# Reshaping an antibody against a Clostridium SH3b domain

Our starting design is an antibody Fv, with both its heavy and light chains resting against an SH3b domain-containing protein from Clostridium. Every structure and every change in binding we discuss is a model's prediction, not a measurement.

The target: MPNNGNWYSLDGKLGIVTAKDGLNVREDKSTSSKILGVLSHGEKVRLYRKEEDWIHIYYGAHGGYVYADYIEVL

The starting design: VH: QVHLVQSGAEVKEPGSSVTVSCKASGGSFNSYAFSWVRQAPGQGLEWMGGIVISFGRTTSAQRFQGRVTFTADESTTTVYMDLSSLRSDDTAVYYCARELDGDSDSTSYQYQGYLGSWGQGTLVTVSS VL: EIVMTQSPATLSLSSGERATLSCRASRSVDDFLAWYQQKPGQAPRLLIYDASTLATGFSARFAGSGSGTEFTLTISSLQSEDSAIYYCQQSEEFLLLTFGQGTKVEIK

Folding the sequences together gives this model.
Amino acid sequence: MPNNGNWYSLDGKLGIVTAKDGLNVREDKSTSSKILGVLSHGEKVRLYRKEEDWIHIYYGAHGGYVYADYIEVL
Amino acid sequence: QVHLVQSGAEVKEPGSSVTVSCKASGGSFNSYAFSWVRQAPGQGLEWMGGIVISFGRTTSAQRFQGRVTFTADESTTTVYMDLSSLRSDDTAVYYCARELDGDSDSTSYQYQGYLGSWGQGTLVTVSS
Amino acid sequence: EIVMTQSPATLSLSSGERATLSCRASRSVDDFLAWYQQKPGQAPRLLIYDASTLATGFSARFAGSGSGTEFTLTISSLQSEDSAIYYCQQSEEFLLLTFGQGTKVEIK
Repeated sequence: MPNNGNWYSLDGKLGIVTAKDGLNVREDKSTSSKILGVLSHGEKVRLYRKEEDWIHIYYGAHGGYVYADYIEVL
Repeated sequence: QVHLVQSGAEVKEPGSSVTVSCKASGGSFNSYAFSWVRQAPGQGLEWMGGIVISFGRTTSAQRFQGRVTFTADESTTTVYMDLSSLRSDDTAVYYCARELDGDSDSTSYQYQGYLGSWGQGTLVTVSS
Repeated sequence: EIVMTQSPATLSLSSGERATLSCRASRSVDDFLAWYQQKPGQAPRLLIYDASTLATGFSARFAGSGSGTEFTLTISSLQSEDSAIYYCQQSEEFLLLTFGQGTKVEIK
């Protein structure tokens, strides 16, 4: 893992989507990267790692990234 | 539909090791977690551990730590369980199971721990 | 480790009766609860997931309910094909699943 104070493990923790209209799951840590899917408001997801403003999550064949502001870590 | 086919029955001596394979066909192999569950004769189900394919992440129940290993081969879509230092109370049917597929309606059950598909089971008998 | 405790151990009922199976968790598992049906000589089948969602291929006679630490599986009108062992299983802990010891349902 990078030696960045904004990166830390969330491995195995559960998150809940707070975005009212849903939350894009992205291929990379960018709003211009491919959207892999959309999580619904209130949907629960398994978390892997906080990476600055993004959370790497267990999703699909290669994982995915969601904007951290819209996840409540449980 | 996913179909899980396990390797055949084995008879082993105490102190030896066994490898059980589980070939998955149908669907994307890398999108899933797999579990291994055993059942001794006349007994209930006992979760042994699992693997998340895409992350290469494995976990085992504490009672098996140090003698069980879970691996996967993406090219053959096969998961493996290796159990070492066998003893007579390891006699059981060993099942592989794949977690439930996600739903395209923005509901996802991937990685939620529900075992939606099961192999036929592999009897491992450890002679006394 | 989350311990799952099922009751009763055996439930013997007549065809057409209502069966109620209980499952208790040693701590809250929220809604991360599944039920499996296993018939002799067969692998288990996923019956209920997410505490109350019926899996494809099962009759609406099966219903799951509960959350937190107490869960119930109800079979509203027992049929002879429902004779099986039923297991509950929690998945609240990521990749640390545990099963209950099972409830055997017999049709008389």

Numbering runs sequentially along each chain. The heavy CDRs gather around the target's loop from Tyr58 to Gly63, with heavy Phe55 also reaching the neighboring strands. The light chain meets the strand carrying the target's Lys44 and Arg46.

## 1. Heavy Ser31Trp + heavy Ser106Leu + light Glu93Gln

Heavy Ser31 rests on the target's Gly60 and hydrogen-bonds to the backbone of Ala61. Heavy Ser106 and light Glu93 only graze the target's Glu43 and Arg46, respectively.

This design scores below the start, so we keep the original. The tryptophan lies against the target's Gly60 and Ala61 without the hydrogen bond, and the other new residues find no steady partner. Packing grows elsewhere, so the contacts offer no clear explanation.

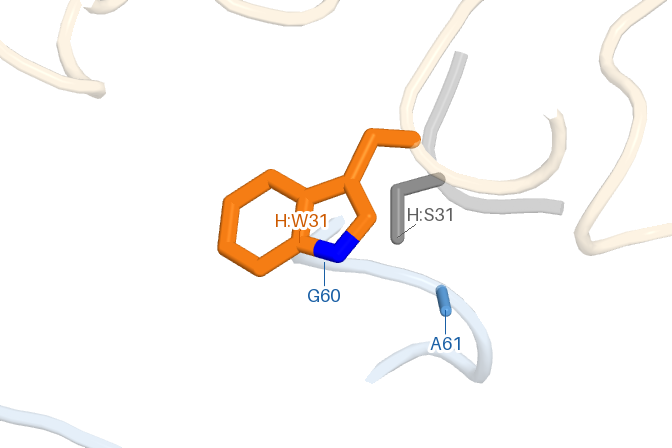
Heavy Ser31Trp beside the target's Gly60 and Ala61, with the old side chain gray, the new one orange and target residues blue. Dashes in these pictures mark polar contacts in a single prediction; only those that persist from model to model count as bonds in the text.

## 2. Heavy Asn30Ser + heavy Phe55Tyr + light Asp30Phe

Heavy Asn30 leans on the target's Ala61, and heavy Phe55 nestles among its Tyr48, His56, Tyr58 and Gly63. Light Asp30 forms a salt bridge with the target's Lys44.

Predicted affinity is lower, and the start stays. Heavy Tyr55 keeps only the target's Tyr58, the serine hardly reaches Ala61, and the salt bridge is gone. The added hydroxyl may fit poorly in the phenylalanine's niche, though losing the charge pair could matter as much.

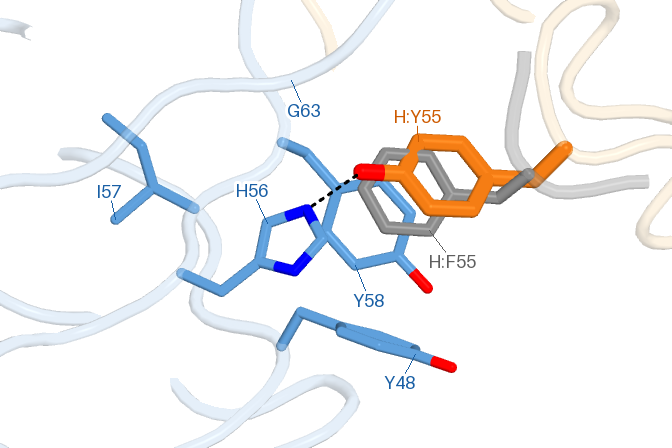
Heavy Phe55Tyr with the target's Tyr48, His56, Ile57, Tyr58 and Gly63.

## 3. Heavy Ser31Gly + light Glu92Tyr

Heavy Ser31 again sits against the target's Gly60 and Ala61, while light Glu92 bonds to the target's Arg46 through its own backbone.

The pair is expected to help, and this becomes the best design so far. Light Tyr92 keeps the backbone bond and adds packing on the target's Leu14, plausibly a useful hydrophobic contact. The glycine makes little contact, but heavy Ser54 now bonds to the backbone of the target's Ala61. Either replacement could be responsible.

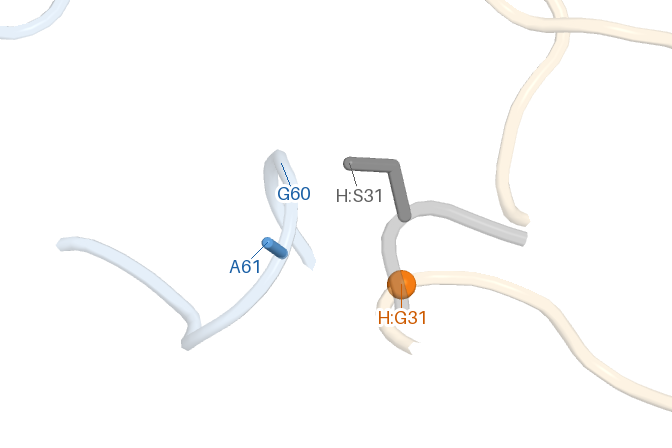
Heavy Ser31Gly next to the target's Gly60 and Ala61.

## 4. Heavy Asn30Ile + heavy Phe55Thr + light Tyr92Met

Heavy Asn30 now only brushes the target's Ala61 and His62. Heavy Phe55 fills its aromatic niche, and light Tyr92 covers the target's Leu14.

The result is computed to be strongly unfavorable, and design 3 stands. Although the isoleucine settles on the target's Ala61, the threonine scarcely reaches Tyr58 and the methionine leaves Leu14. Giving up both rings probably sacrifices too much packing.

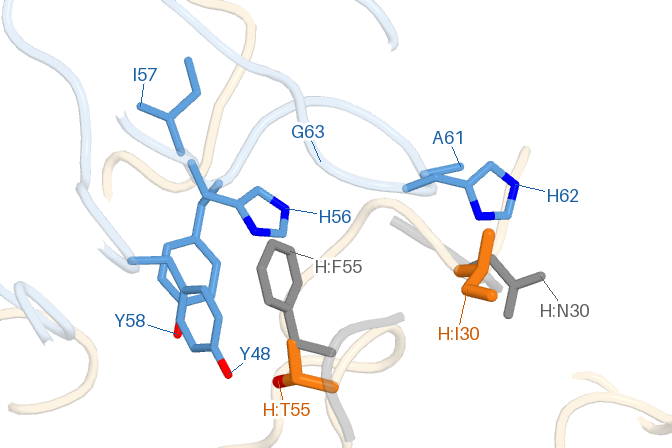
Heavy Phe55Thr + heavy Asn30Ile with the target's Tyr48, His56, Ile57, Tyr58 and Ala61 to Gly63.

## 5. Heavy Arg57Ser + heavy Tyr109Arg

Heavy Arg57 lies against the target's Asp11 in a salt bridge. Heavy Tyr109 has no steady partner.

Predicted affinity is about unchanged, so we stay with design 3. The serine just grazes the target's Tyr58, and the new arginine makes no lasting contact. The salt bridge appears dispensable, perhaps because water competes well for those charges.

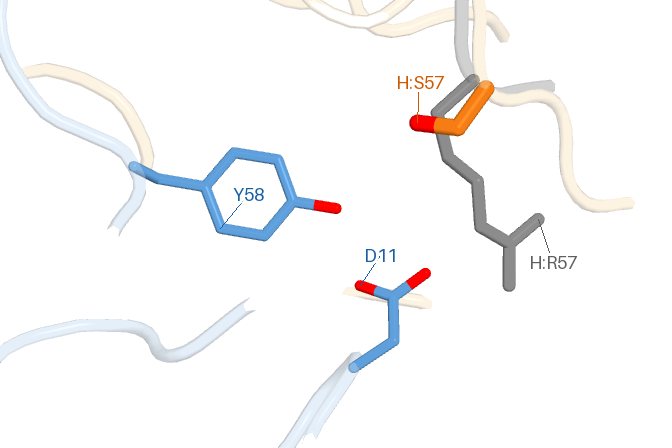
Heavy Arg57Ser with the target's Asp11 and Tyr58.

## 6. Heavy Asn30Trp + heavy Ser54Asn + light Asp30Tyr

Heavy Asn30 skims the target's loop, heavy Ser54 bonds to that loop's backbone at Ala61, and light Asp30 pairs with the target's Lys44.

This combination is predicted to bind more weakly than design 3, and we drop it. The asparagine keeps the bond and adds packing on the target's Ala61, but the tryptophan finds no steady hold. Light Tyr30 trades the salt bridge for contact with the target's Leu74. As in design 2, losing that charge pair is a plausible cost.

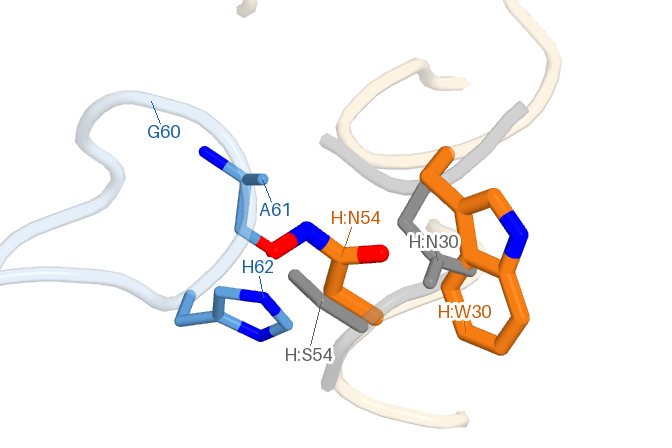
Heavy Ser54Asn + heavy Asn30Trp near the target's Gly60, Ala61 and His62.

## 7. Heavy Tyr111Lys + light Leu95Ile

Heavy Tyr111 lies on the target's Tyr58 and Tyr59 and hydrogen-bonds with Arg46 and Gly60. Light Leu95 rests on the target's Asp11 and Gly12.

These replacements are expected to hurt, leaving design 3 ahead. The isoleucine preserves the leucine's contacts, whereas the lysine retains only a faint touch on the target's Arg46. The likely trouble is lost packing, together with a positive charge placed near another.

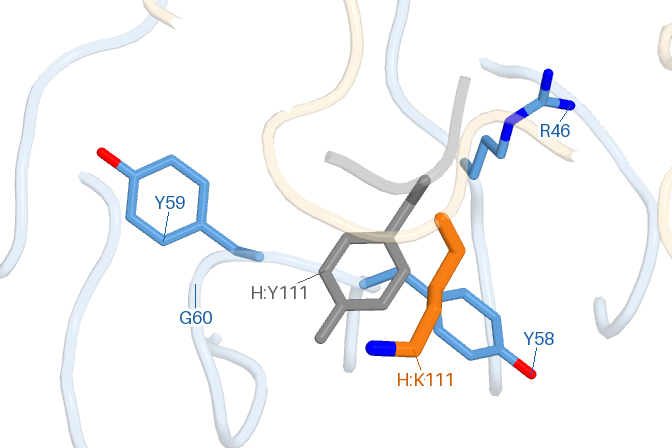
Heavy Tyr111Lys among the target's Arg46, Tyr58, Tyr59 and Gly60.

## 8. Heavy Phe55Lys + light Ser91Leu + light Tyr92Phe

Heavy Phe55 occupies its niche by the target's Tyr48 and Tyr58. The backbones of light Ser91 and Tyr92 both bond to the target's Arg46, and the tyrosine also covers Leu14.

The variant scores far below design 3 and is set aside. The model cannot place it reliably, so we have no new contacts to read. Burying a charge in the phenylalanine's place would be costly, but the light replacements may contribute.

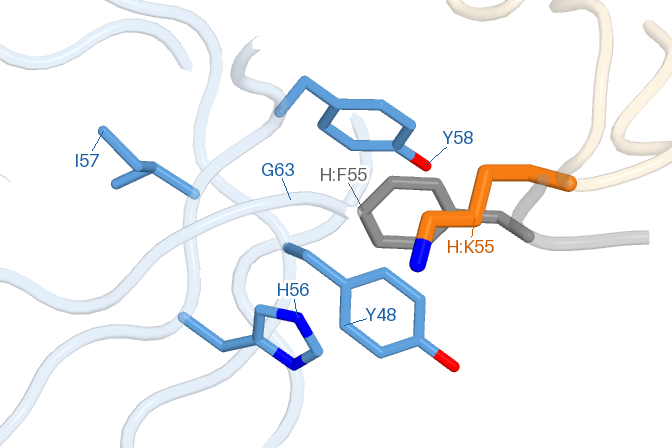
Heavy Phe55Lys with the target's Tyr48, His56, Ile57, Tyr58 and Gly63.

## 9. Heavy Arg57Ser + heavy Leu100Gly + heavy Tyr109Arg

Here we repeat design 5 and add a replacement in CDR-H3. Heavy Arg57 pairs with the target's Asp11, while heavy Leu100 and Tyr109 have no steady contacts.

Predicted affinity is higher than for design 3, making this the best design so far. The serine and glycine contribute little directly, but the backbones of heavy Ser106, Ser108 and Arg109 now bond to the target's Ala61, Tyr59 and Gly60. The comparison with design 5 points to heavy Leu100Gly, at least alongside these partners. Glycine's flexibility may let CDR-H3 settle along the target's loop.

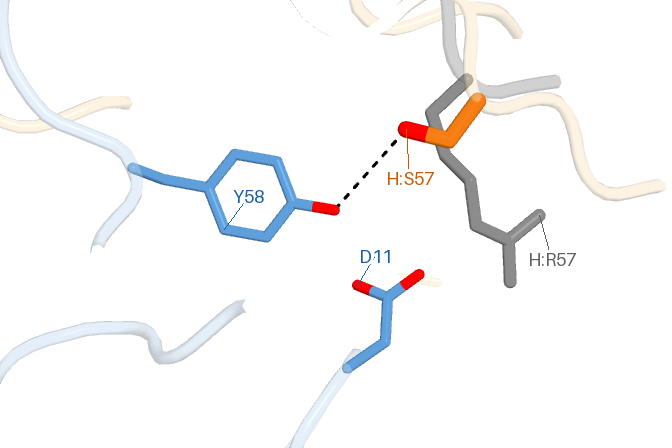
Heavy Arg57Ser shown against the target's Asp11 and Tyr58.

## 10. Heavy Tyr111Ile + heavy Gly113Tyr + light Thr53Asn

Heavy Tyr111 lies on the target's Tyr58 and Tyr59 and bonds to the backbone of Gly60. Heavy Gly113 hardly touches the target's Arg46, and light Thr53 has no steady partner.

This design is predicted to bind more tightly than design 9, and we carry all its replacements forward. The isoleucine rests on the target's Tyr58, its backbone bonding to both Tyr58 and Arg46. The new tyrosine lies against that arginine, while the asparagine stays out of contact. A branched side chain favoring extended backbone and a ring beside a positive charge could both help.

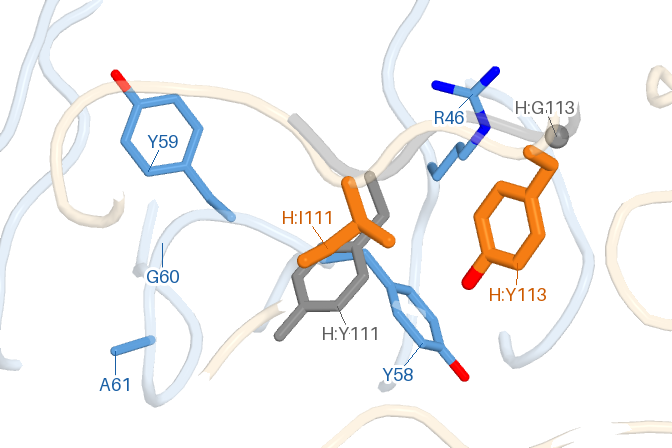
Heavy Tyr111Ile + heavy Gly113Tyr with the target's Arg46 and Tyr58 to Ala61.

## 11. Heavy Ser54Tyr + heavy Ser106Asn + heavy Tyr113Trp

Heavy Ser54 now just brushes the target's Ala61 and His62. Heavy Ser106 pairs backbones with the target's Ala61, and heavy Tyr113 covers its Arg46.

The variant scores level with design 10, which we keep. The new tyrosine bonds to the backbone of the target's Tyr59 and lies along Ala61 to Gly63, and the tryptophan spans Arg46 and Tyr58. However, the asparagine loses contact, and heavy Ser57 and Ser108 give up hydrogen bonds. Gains and losses may simply cancel.

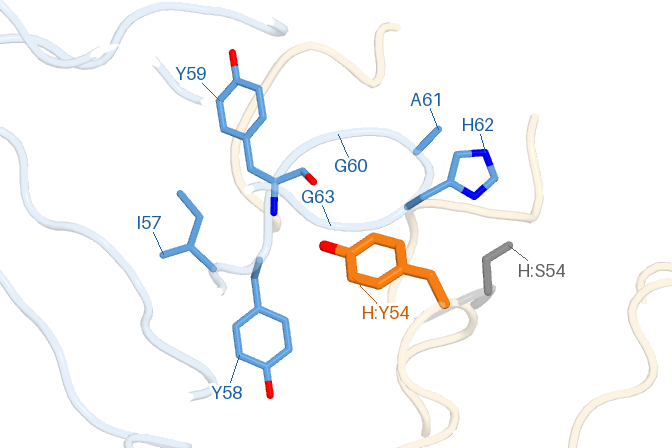
Heavy Ser54Tyr alongside the target's Ile57 to Gly63.

## 12. Heavy Phe55Leu + heavy Ser108Gly + heavy Tyr113Leu

Heavy Phe55 sits in its niche, and heavy Tyr113 on the target's Arg46. Heavy Ser108 bonds to the backbone of the target's Leu36 and, through its own backbone, to Tyr59.

Predicted affinity is much lower, so design 10 holds. Heavy Leu55 keeps the target's Tyr48 and Tyr58 but misses His56 and Gly63. The glycine loses the bond to the target's Leu36, and heavy Leu113 lets go of Arg46. Greasiness alone seems a poor substitute for flat rings, though the missing hydroxyl may also count.

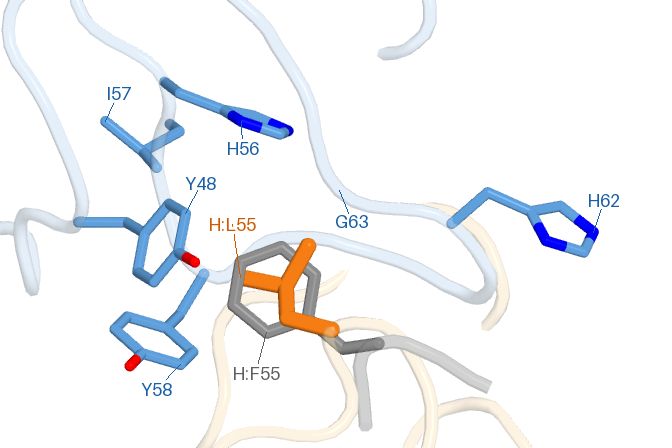
Heavy Phe55Leu with the target's Tyr48, His56, Ile57, Tyr58, His62 and Gly63.

## 13. Heavy Ser108Trp + heavy Arg109Phe

Heavy Ser108 links the target's Leu36 and Tyr59, and heavy Arg109 pairs backbones with its Gly60.

The change is expected to hurt badly, and we discard it. The phenylalanine keeps its backbone bond and adds packing on the target's Tyr59. The tryptophan loses the serine's bonds and only skims the target's Gly60, which suggests it is too bulky here.

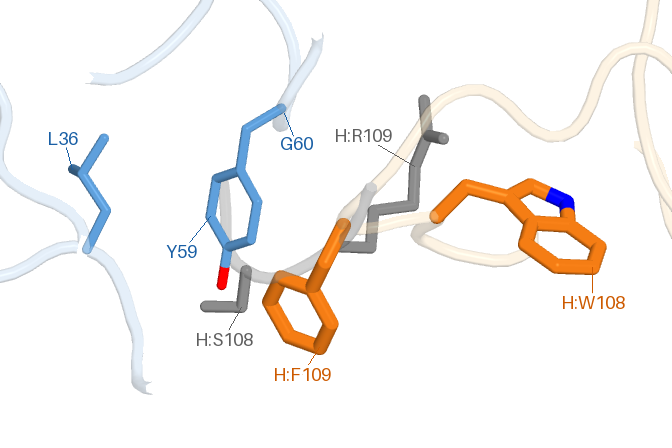
Heavy Arg109Phe + heavy Ser108Trp near the target's Leu36, Tyr59 and Gly60.

## 14. Heavy Asp101Glu + heavy Thr107Gly + heavy Gln110Pro

Heavy Asp101 has no steady partner, and heavy Thr107 grazes the target's Leu36 and Tyr59 to Ala61. Heavy Gln110 lies on the target's Leu39 and Tyr59, bonding to Glu43 and the backbones of Lys44 and Arg46.

This design scores far below design 10 and is dropped, with no trustworthy pose. Proline is the natural suspect, since it cannot reproduce glutamine's bonds and constrains the backbone, but it is not tested alone.

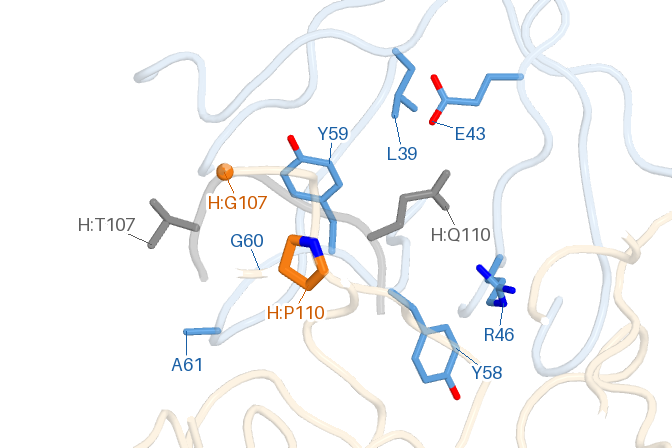
Heavy Gln110Pro + heavy Thr107Gly, laid onto the earlier design's pose, with the target's Leu39, Glu43, Arg46 and Tyr58 to Ala61.

## 15. Heavy Phe55Asn + heavy Thr107His + light Leu95Tyr

Heavy Phe55 fills its niche, heavy Thr107 brushes the target's loop, and light Leu95 rests on the target's Asp11 and Gly12.

The set is computed to be highly unfavorable, and design 10 remains. The pose is too uncertain to interpret. A small polar asparagine probably suits the aromatic niche poorly, and the larger residues elsewhere might crowd the interface.

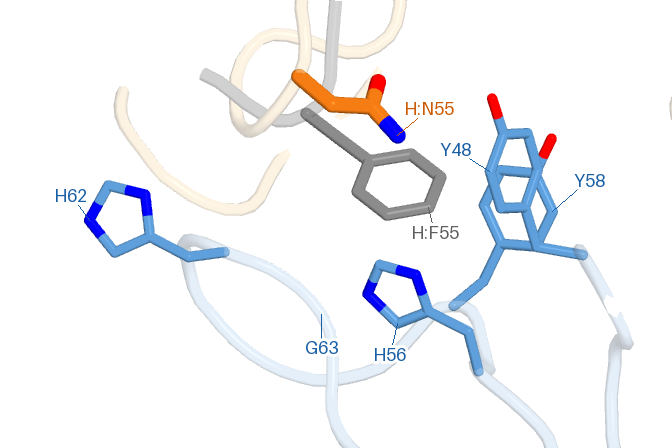
Heavy Phe55Asn, laid onto the earlier design's pose, with the target's Tyr48, His56, Tyr58, His62 and Gly63.

## What this target wants

Design 10 is the best overall, scoring far above the start with a confidently modelled interface. It carries heavy Ser31Gly + Arg57Ser + Leu100Gly + Tyr109Arg + Tyr111Ile + Gly113Tyr and light Thr53Asn + Glu92Tyr.

Its sequence: VH: QVHLVQSGAEVKEPGSSVTVSCKASGGSFNGYAFSWVRQAPGQGLEWMGGIVISFGSTTSAQRFQGRVTFTADESTTTVYMDLSSLRSDDTAVYYCAREGDGDSDSTSRQIQYYLGSWGQGTLVTVSS VL: EIVMTQSPATLSLSSGERATLSCRASRSVDDFLAWYQQKPGQAPRLLIYDASNLATGFSARFAGSGSGTEFTLTISSLQSEDSAIYYCQQSYEFLLLTFGQGTKVEIK

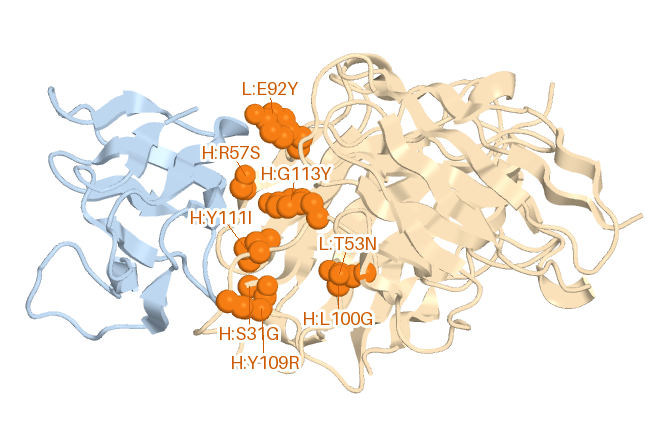
The final complex, with the target pale blue, the binder pale orange and side chains that differ from the start as orange spheres.

The predictions favor a CDR-H3 whose backbone bonds along the target's Tyr58 to Ala61, apparently helped by glycine at heavy 100. Within that CDR, they favor a small serine at heavy 108, a hydrogen-bonding glutamine at 110 and a hydrophobic isoleucine at 111.

Around it, they favor rings: heavy Phe55 among the target's Tyr48, His56, Tyr58 and Gly63, an aromatic at heavy 113 on the target's Arg46, and light Tyr92 on its Leu14. Light Phe32 and Phe94 also pack here, though neither is varied. The salt bridge from light Asp30 to the target's Lys44 looks worth keeping, while the one to Asp11 looks optional.

They disfavor replacing heavy Phe55, even with tyrosine or leucine, and putting bulk at heavy 108, proline at 110 or lysine at 111. Each of those changes comes with other replacements, so these warnings remain inferences.